# Side-chain replacements in a minibinder against a PIN domain protein

The target is a PIN domain-containing protein from the DPANN group of archaea, and the sequence shown may be just one domain of it.

Target sequence: MNFVVDINIIISALLKDGLCREILTDFNFSFFTPSFTLSEIMKYKEYVCKKSSLNDEQFNSTLNKIFEYIKIIPFDKYNGYINQSMKLIDDKKDVSFLACAIFLNASILSDDKHFKKQKKIKVFTTEEFVKKFLKKNGFVSLKGVGPFTKDDELDTEI

The site is largely helical, with a short strand and some loop residues alongside. It offers hydrophobic side chains, including L38, M42, L63, F67, I72 and F75, among polar ones such as K45, N60, N64 and E68. The binder is a 64-residue minibinder with three helices.

Starting binder: MKEIKLEDVKTKEDLDRMLEELEEDLPGPEERARAIYEELFGVPPPKDSKIVVSIVKNQLKFLN

In silico complex, binder last:
Amino acid sequence: MNFVVDINIIISALLKDGLCREILTDFNFSFFTPSFTLSEIMKYKEYVCKKSSLNDEQFNSTLNKIFEYIKIIPFDKYNGYINQSMKLIDDKKDVSFLACAIFLNASILSDDKHFKKQKKIKVFTTEEFVKKFLKKNGFVSLKGVGPFTKDDELDTEI
Amino acid sequence: MKEIKLEDVKTKEDLDRMLEELEEDLPGPEERARAIYEELFGVPPPKDSKIVVSIVKNQLKFLN
């Protein structure tokens, strides 16, 4: 099953070993993001480093580990779907994620409800993803591998 | 010094050779990684060249 992830899913995975890292490291699913995403994530480097007490090398190491699980989609693959996506949603940054999902015939994983304004691509929040795909017979954890299970210390404004 | 262009990658052995060049202490691995990133993704890489080396290495593995 294929999911395009937005920037905030990746930033959440950078900030802590929580639900987003557990989702992204699940072998049953494939995760993708459009090519512009890495440069946009780098704009948040100072914020992430301060919030998570990471130095430059730790930030780069964590980001690289996360991108072992996320395939970057080249611009020329989704570019042809940008105009279609602009007719479906009105946020210019979100358009590339939608175009990428249309190209891949994939769902979107995002906690941004703005993606739910369109109906062409199915959108799952992290909560909906867990309930539908991970919470079989009450099982949520595939393995509690992270040292921290608390995510309530984060600002939720990302 | 051998350089493999992305367009010349046709086999797993070609991919392995490209990955070895990025891991070796050869002159200009960051410059090569930035060029590969732009060829792979069609957009300029981020300013930080060290993350670009790591990301290119990981993303080339998806081609297999």

Every structure and binding effect described here is predicted by computation, not measured.

At the start, Y37 and F41 of the binder's second helix rest on target L38 and I72, respectively. The following loop supplies V43, P46 and D48, the last forming a salt bridge with target K45. The third helix contributes I51, S54, I55, N58, Q59 and F62, with Q59 hydrogen bonding to the target's backbone. Each mutant is compared with the template, the best design so far, and all replacements are in the binder.

## M18→F, P29→S and K57→A

With M18→F, P29→S and K57→A together, computed binding goes down sharply. The three positions lie in the first, second and third helices, and none has steady contact with the target, yet the mutant cannot be placed with confidence. An effect on the binder's own fold is possible, but the contacts do not explain the loss.

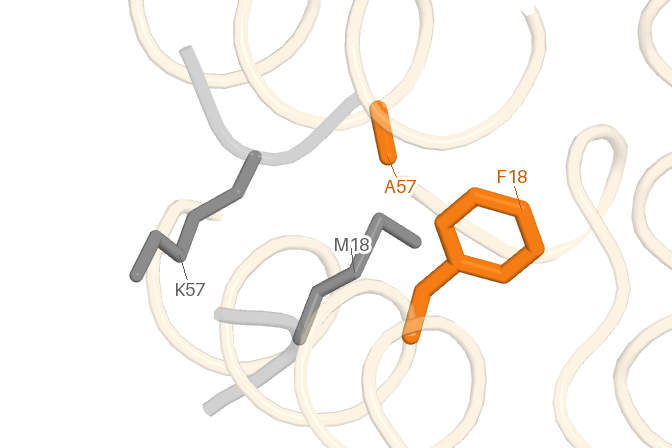
M18→F and K57→A, with no target residue near enough to draw; in the close-ups, old side chains are gray, new ones orange and target residues blue. Each close-up shows one of several predicted models, with close polar atoms joined by dashes; the text goes by what most predictions agree on, which may be fewer bonds.

## E7→K, L22→Y and F62→R

The combination of E7→K, L22→Y and F62→R is predicted to be strongly deleterious, and no reliable complex emerges. E7, in a loop, and L22, in the first helix, have no lasting target contacts, whereas F62 lies against target I70 and K71. Arginine trades a flat hydrophobic ring for a positive charge near a lysine. That is a plausible cause, though the other replacements may contribute.

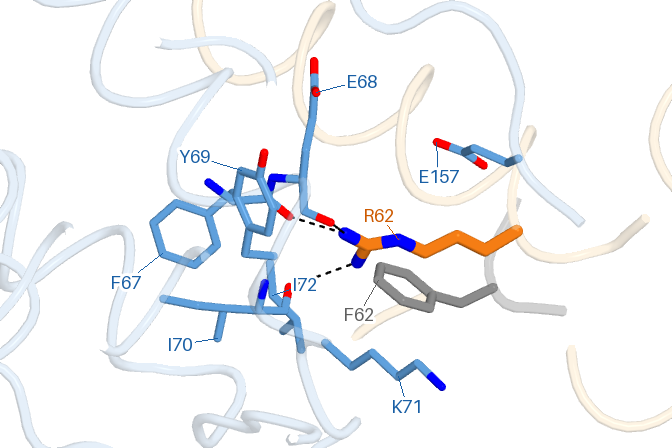
F62→R beside target F67, E68, Y69, I70, K71 and I72.

## S54→W

The S54→W mutant is far inferior by the score. In the template, this small third-helix serine sits against target N64; with tryptophan, the binding position becomes uncertain. The likely reading is that the helix passes too close to the target here to admit a bulky indole.

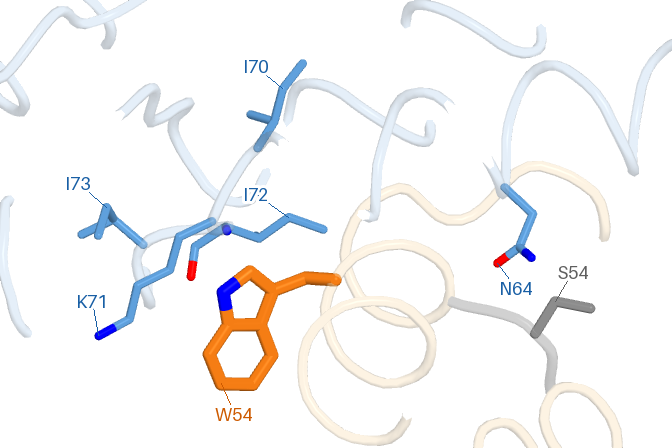
S54→W laid onto the template's pose, with target N64 and I70 through I73.

## L22→F, F62→R and N64→L

Computed binding drops steeply when L22→F, F62→R and N64→L are combined, leaving no dependable pose. Neither L22 nor the binder's terminal N64 holds a steady target contact. Suspicion again falls on the loss of F62's ring from target I70 and K71, but this mutant does not isolate it.

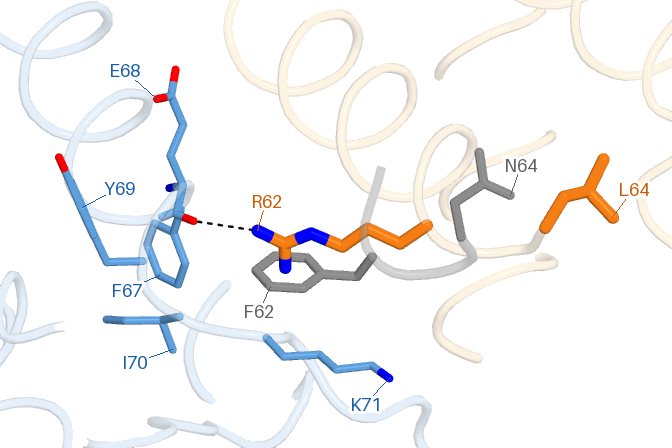
The binder's F62→R and N64→L, with target F67 through K71.

## L40→S, F41→D and F62→A

Replacing three residues with L40→S, F41→D and F62→A is predicted to be highly deleterious. In the template's second helix, L40 only grazes target P74, while F41 packs against target I72 and shares a backbone hydrogen bond with target F75. F62 covers target I70 and K71. The mutant has no well-defined placement, probably because it gives up both aromatic rings and offers a carboxylate to a hydrophobic patch. The share due to each replacement is unknown.

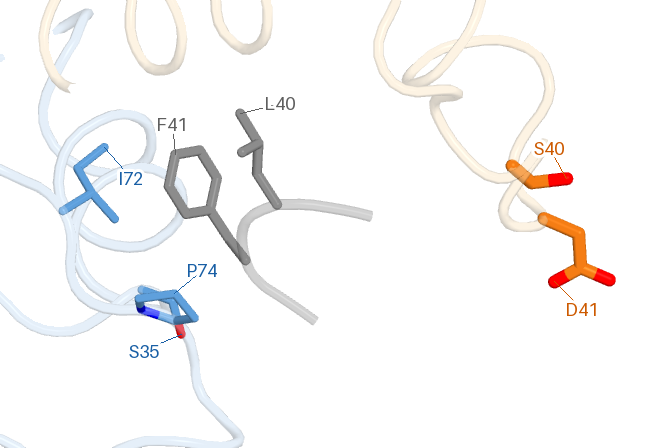
F41→D and L40→S overlaid on the template's pose, near target S35, I72 and P74.

## V43→L

V43→L is plainly inferior by the score. The loop valine nestles against target S35 and F75, and the leucine version yields no trustworthy pose. Both side chains are hydrophobic, so shape is the likelier issue: leucine reaches farther and branches one carbon later. Even a conservative replacement can upset a close fit.

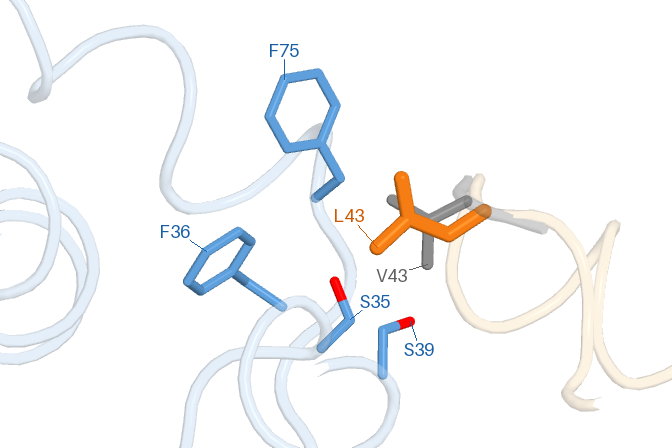
V43→L with target S35, F36, S39 and F75.

## N58→I

With N58→I, computed binding goes up clearly. The third-helix asparagine hydrogen bonds to both the side chain and the backbone of target N64. Isoleucine cannot make those bonds and instead packs against target N64 and E68. Meanwhile, binder S54 switches from packing against target N64 to hydrogen bonding with it, and binder P46 and D48 gain contacts with target S39 and M42, respectively.

Exposed hydrogen bonds compete with water and often add little net stability. Here, nonpolar packing seems to be worth more, with the serine taking over as a polar partner. This mutant becomes the template.

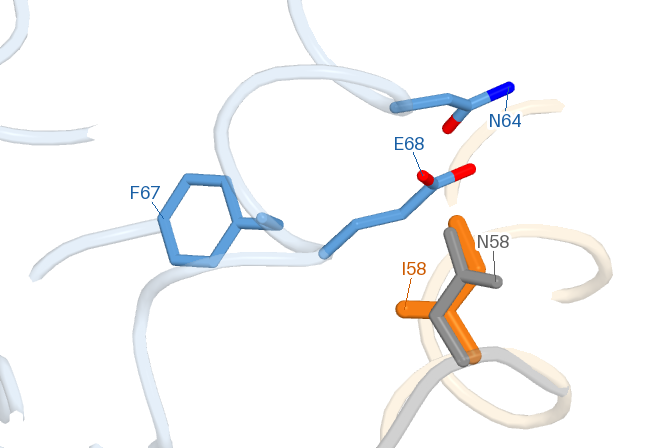
N58→I against target N64, F67 and E68.

## E21→Q

E21→Q is predicted to be neutral. Neither the glutamate nor the glutamine at this first-helix position engages the target steadily, so the charge appears dispensable. Binder P46 loses its contact with target S39, and binder F62 one with target Y69, at no evident cost. The template keeps E21.

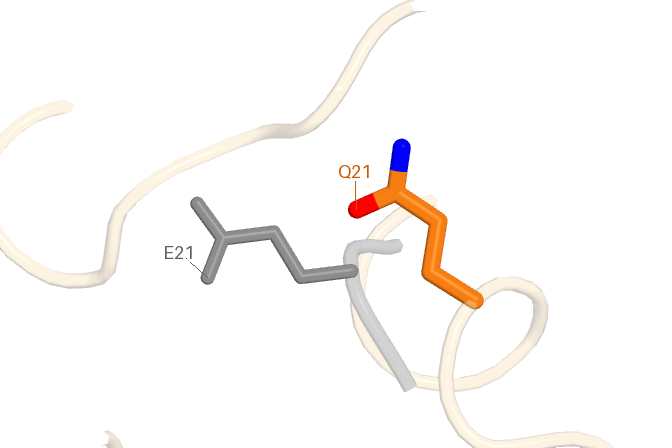
E21→Q, with no target residue close enough to be drawn.

## M18→F, E21→Q and L22→F

Together, M18→F, E21→Q and L22→F send computed binding far down, and the complex is no longer confidently modelled. All three sit in the first helix without steady target contacts. Since E21→Q alone is neutral, one or both phenylalanines are the likelier cause, perhaps by crowding the binder's own helices.

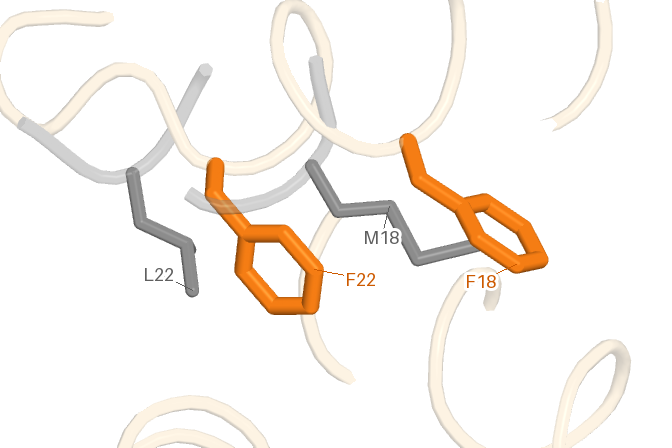
M18→F and L22→F, with no target residue within drawing range.

## K50→Y

By the score, K50→Y is much inferior to the template. K50, in the third helix, has no persistent target contact, yet the tyrosine mutant lacks a credible pose. Losing a positive charge or adding a rigid ring next to the interface residue I51 might matter, but the contacts leave the reason open.

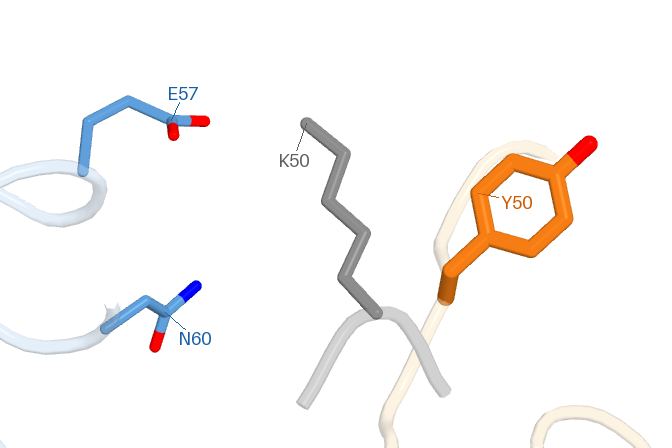
K50→Y superposed on the template's pose, with target E57 and N60.

## L26→E

L26→E leaves computed binding essentially unchanged. The position lies in the loop between the first two helices, and neither side chain has a steady partner on the target. The loop appears to tolerate a charge here, but with no gain the template stays as it is.

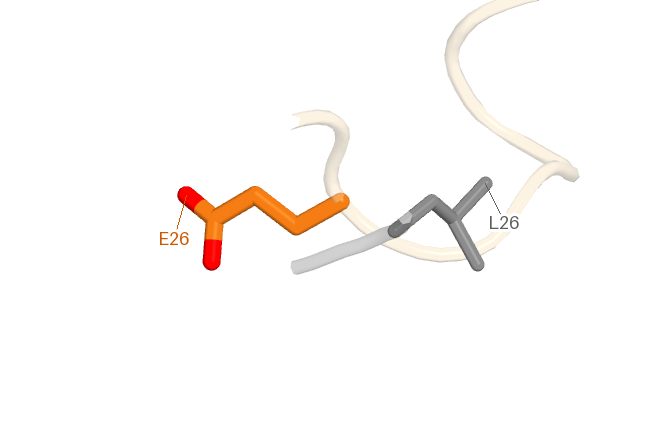
L26→E, with the old binder laid onto the new pose and no target residue near enough to show.

## M18→F, V43→G and F62→R

The mutant carrying M18→F, V43→G and F62→R is predicted to be severely deleterious and has no reliable placement. M18 makes no steady target contact, but glycine removes the side chain that rests on target S35 and F75. Arginine displaces a ring that, in this template, spans target E68, Y69, I70 and K71. Two separate patches are thus altered at once, and either, or the M18 replacement, could account for the loss.

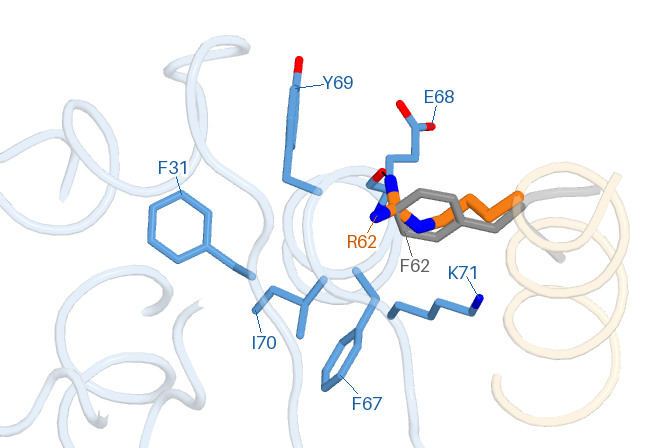
F62→R with target F31 and F67 through K71.

## L26→E, P29→K and N64→L

Combining L26→E, P29→K and N64→L is predicted to be clearly beneficial. These binder positions lie in the first connecting loop, the second helix and the C-terminus, and none contacts the target steadily before or after. Elsewhere, contacts are lost between binder F41 and target P74, binder P46 and target S39, and binder D48 and target M42.

The contacts therefore do not explain the gain; an effect on the binder's own conformation is one possibility. L26→E alone is neutral, which hints at the other two or at the combination. The presence of N64→L also suggests that it is not, by itself, behind the earlier loss with L22→F and F62→R. All three replacements enter the template.

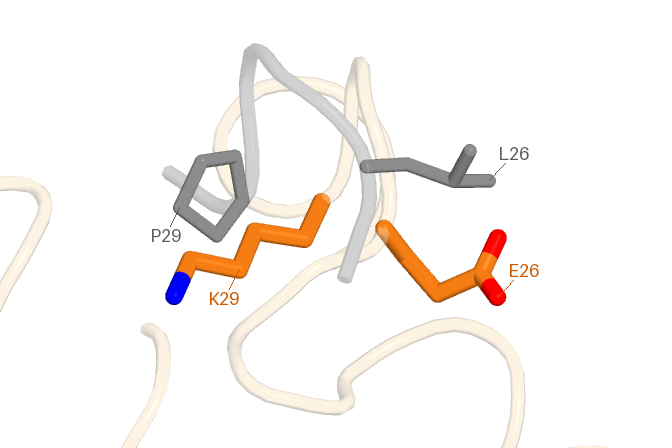
L26→E and P29→K, with the old binder placed on the new pose and no target residue close enough to draw.

## F41→Y, S54→D and I55→Y

Computed binding falls a long way with F41→Y, S54→D and I55→Y, and the pose becomes uncertain. In the template, F41 packs against target I72, S54 hydrogen bonds to target N64, and I55 lies on target L38 and F67. The tyrosines bring hydroxyl groups, and at position 55 much more bulk, to hydrophobic surfaces, while aspartate puts a charge where serine fits. Each is a conceivable liability, and none is tested separately.

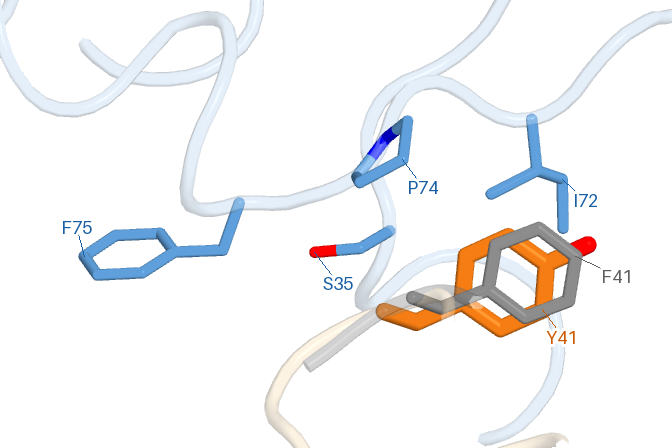
F41→Y near target S35, I72, P74 and F75.

## L22→F

On its own, L22→F is neutral by the score. Neither leucine nor phenylalanine at this first-helix position makes steady target contact, and the template retains leucine. Although the template has changed in the meantime, this result points toward M18→F, or the pairing of two new rings, as the trouble in the triple first-helix mutant.

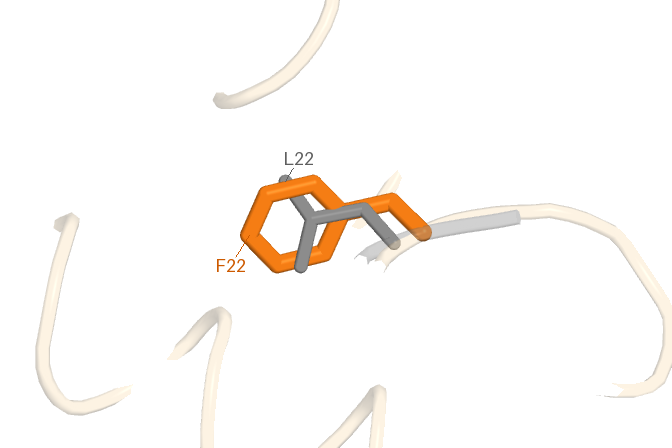
L22→F, with no target residue near enough to appear.

## D25→G

D25→G makes no appreciable difference to computed binding. This loop position has no steady target contact with either residue, and apparently tolerates both the lost charge and glycine's flexibility. The replacement is not carried forward.

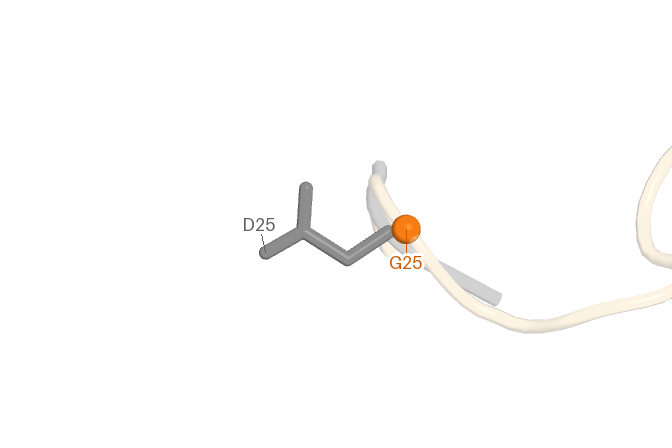
D25→G, with no target residue close enough to show.

## P45→R

P45→R is predicted to be strongly deleterious. The proline only brushes target S39, and the arginine finds no steady partner. So slight a contact hardly explains so large a loss. Proline restricts the backbone, however, and may hold the loop that presents binder V43, P46 and D48 to the target. The template keeps it.

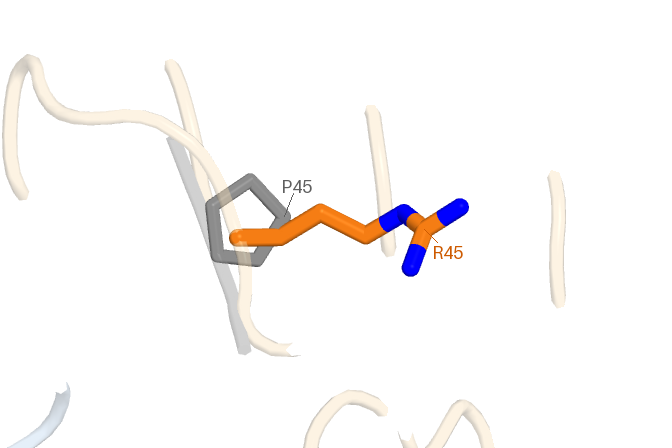
P45→R, with no target residue near enough to be drawn.

## The resulting design

The best design carries L26→E, P29→K, N58→I and N64→L. It is far superior to the start by the score, and its interface is predicted with confidence.

Final binder: MKEIKLEDVKTKEDLDRMLEELEEDEPGKEERARAIYEELFGVPPPKDSKIVVSIVKIQLKFLL

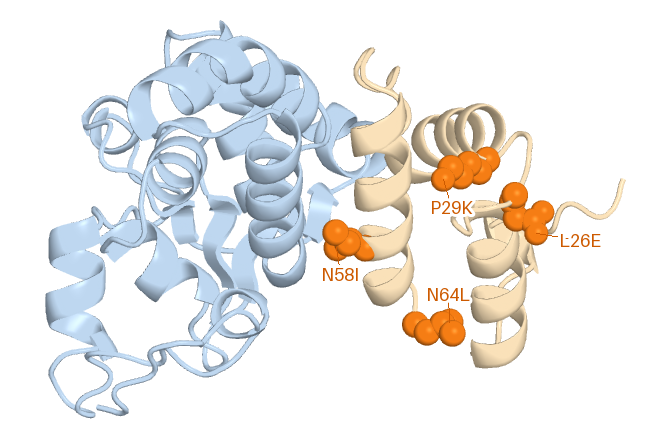
The whole final complex, with the target pale blue, the binder pale orange and side chains that differ from the start as orange spheres.

## What this target wants from a binder

The predictions favor closely fitted hydrophobic side chains along the site. Binder Y37, P46 and I55 gather around target L38, with I55 also on target F67 and I51 on target M42, N60 and L63. Binder F41 covers target I72, and F62 covers target I70 and K71. Both rings seem worth keeping, although neither is replaced in isolation. Valine is preferred to leucine at binder position 43, against target S35 and F75, and isoleucine to asparagine at 58, against target N64 and E68.

Polar contacts complete the modelled interface. Binder D48 supplies a negative charge for target K45, and the small S54 hydrogen bonds to target N64. The amide of binder Q59 bonds to the target backbone at F67, I70 and I72, while the backbone of binder F41 pairs with that of target F75.

Within the binder, the predictions argue against bulk at 54, tyrosine at 50 and arginine in place of P45, and less directly against phenylalanine at 18 and arginine at 62. Positions 21, 22, 25 and 26 tolerate the single replacements tried. The combination of E26, K29 and L64 is favored without any steady target contact, so residues outside the interface deserve testing too.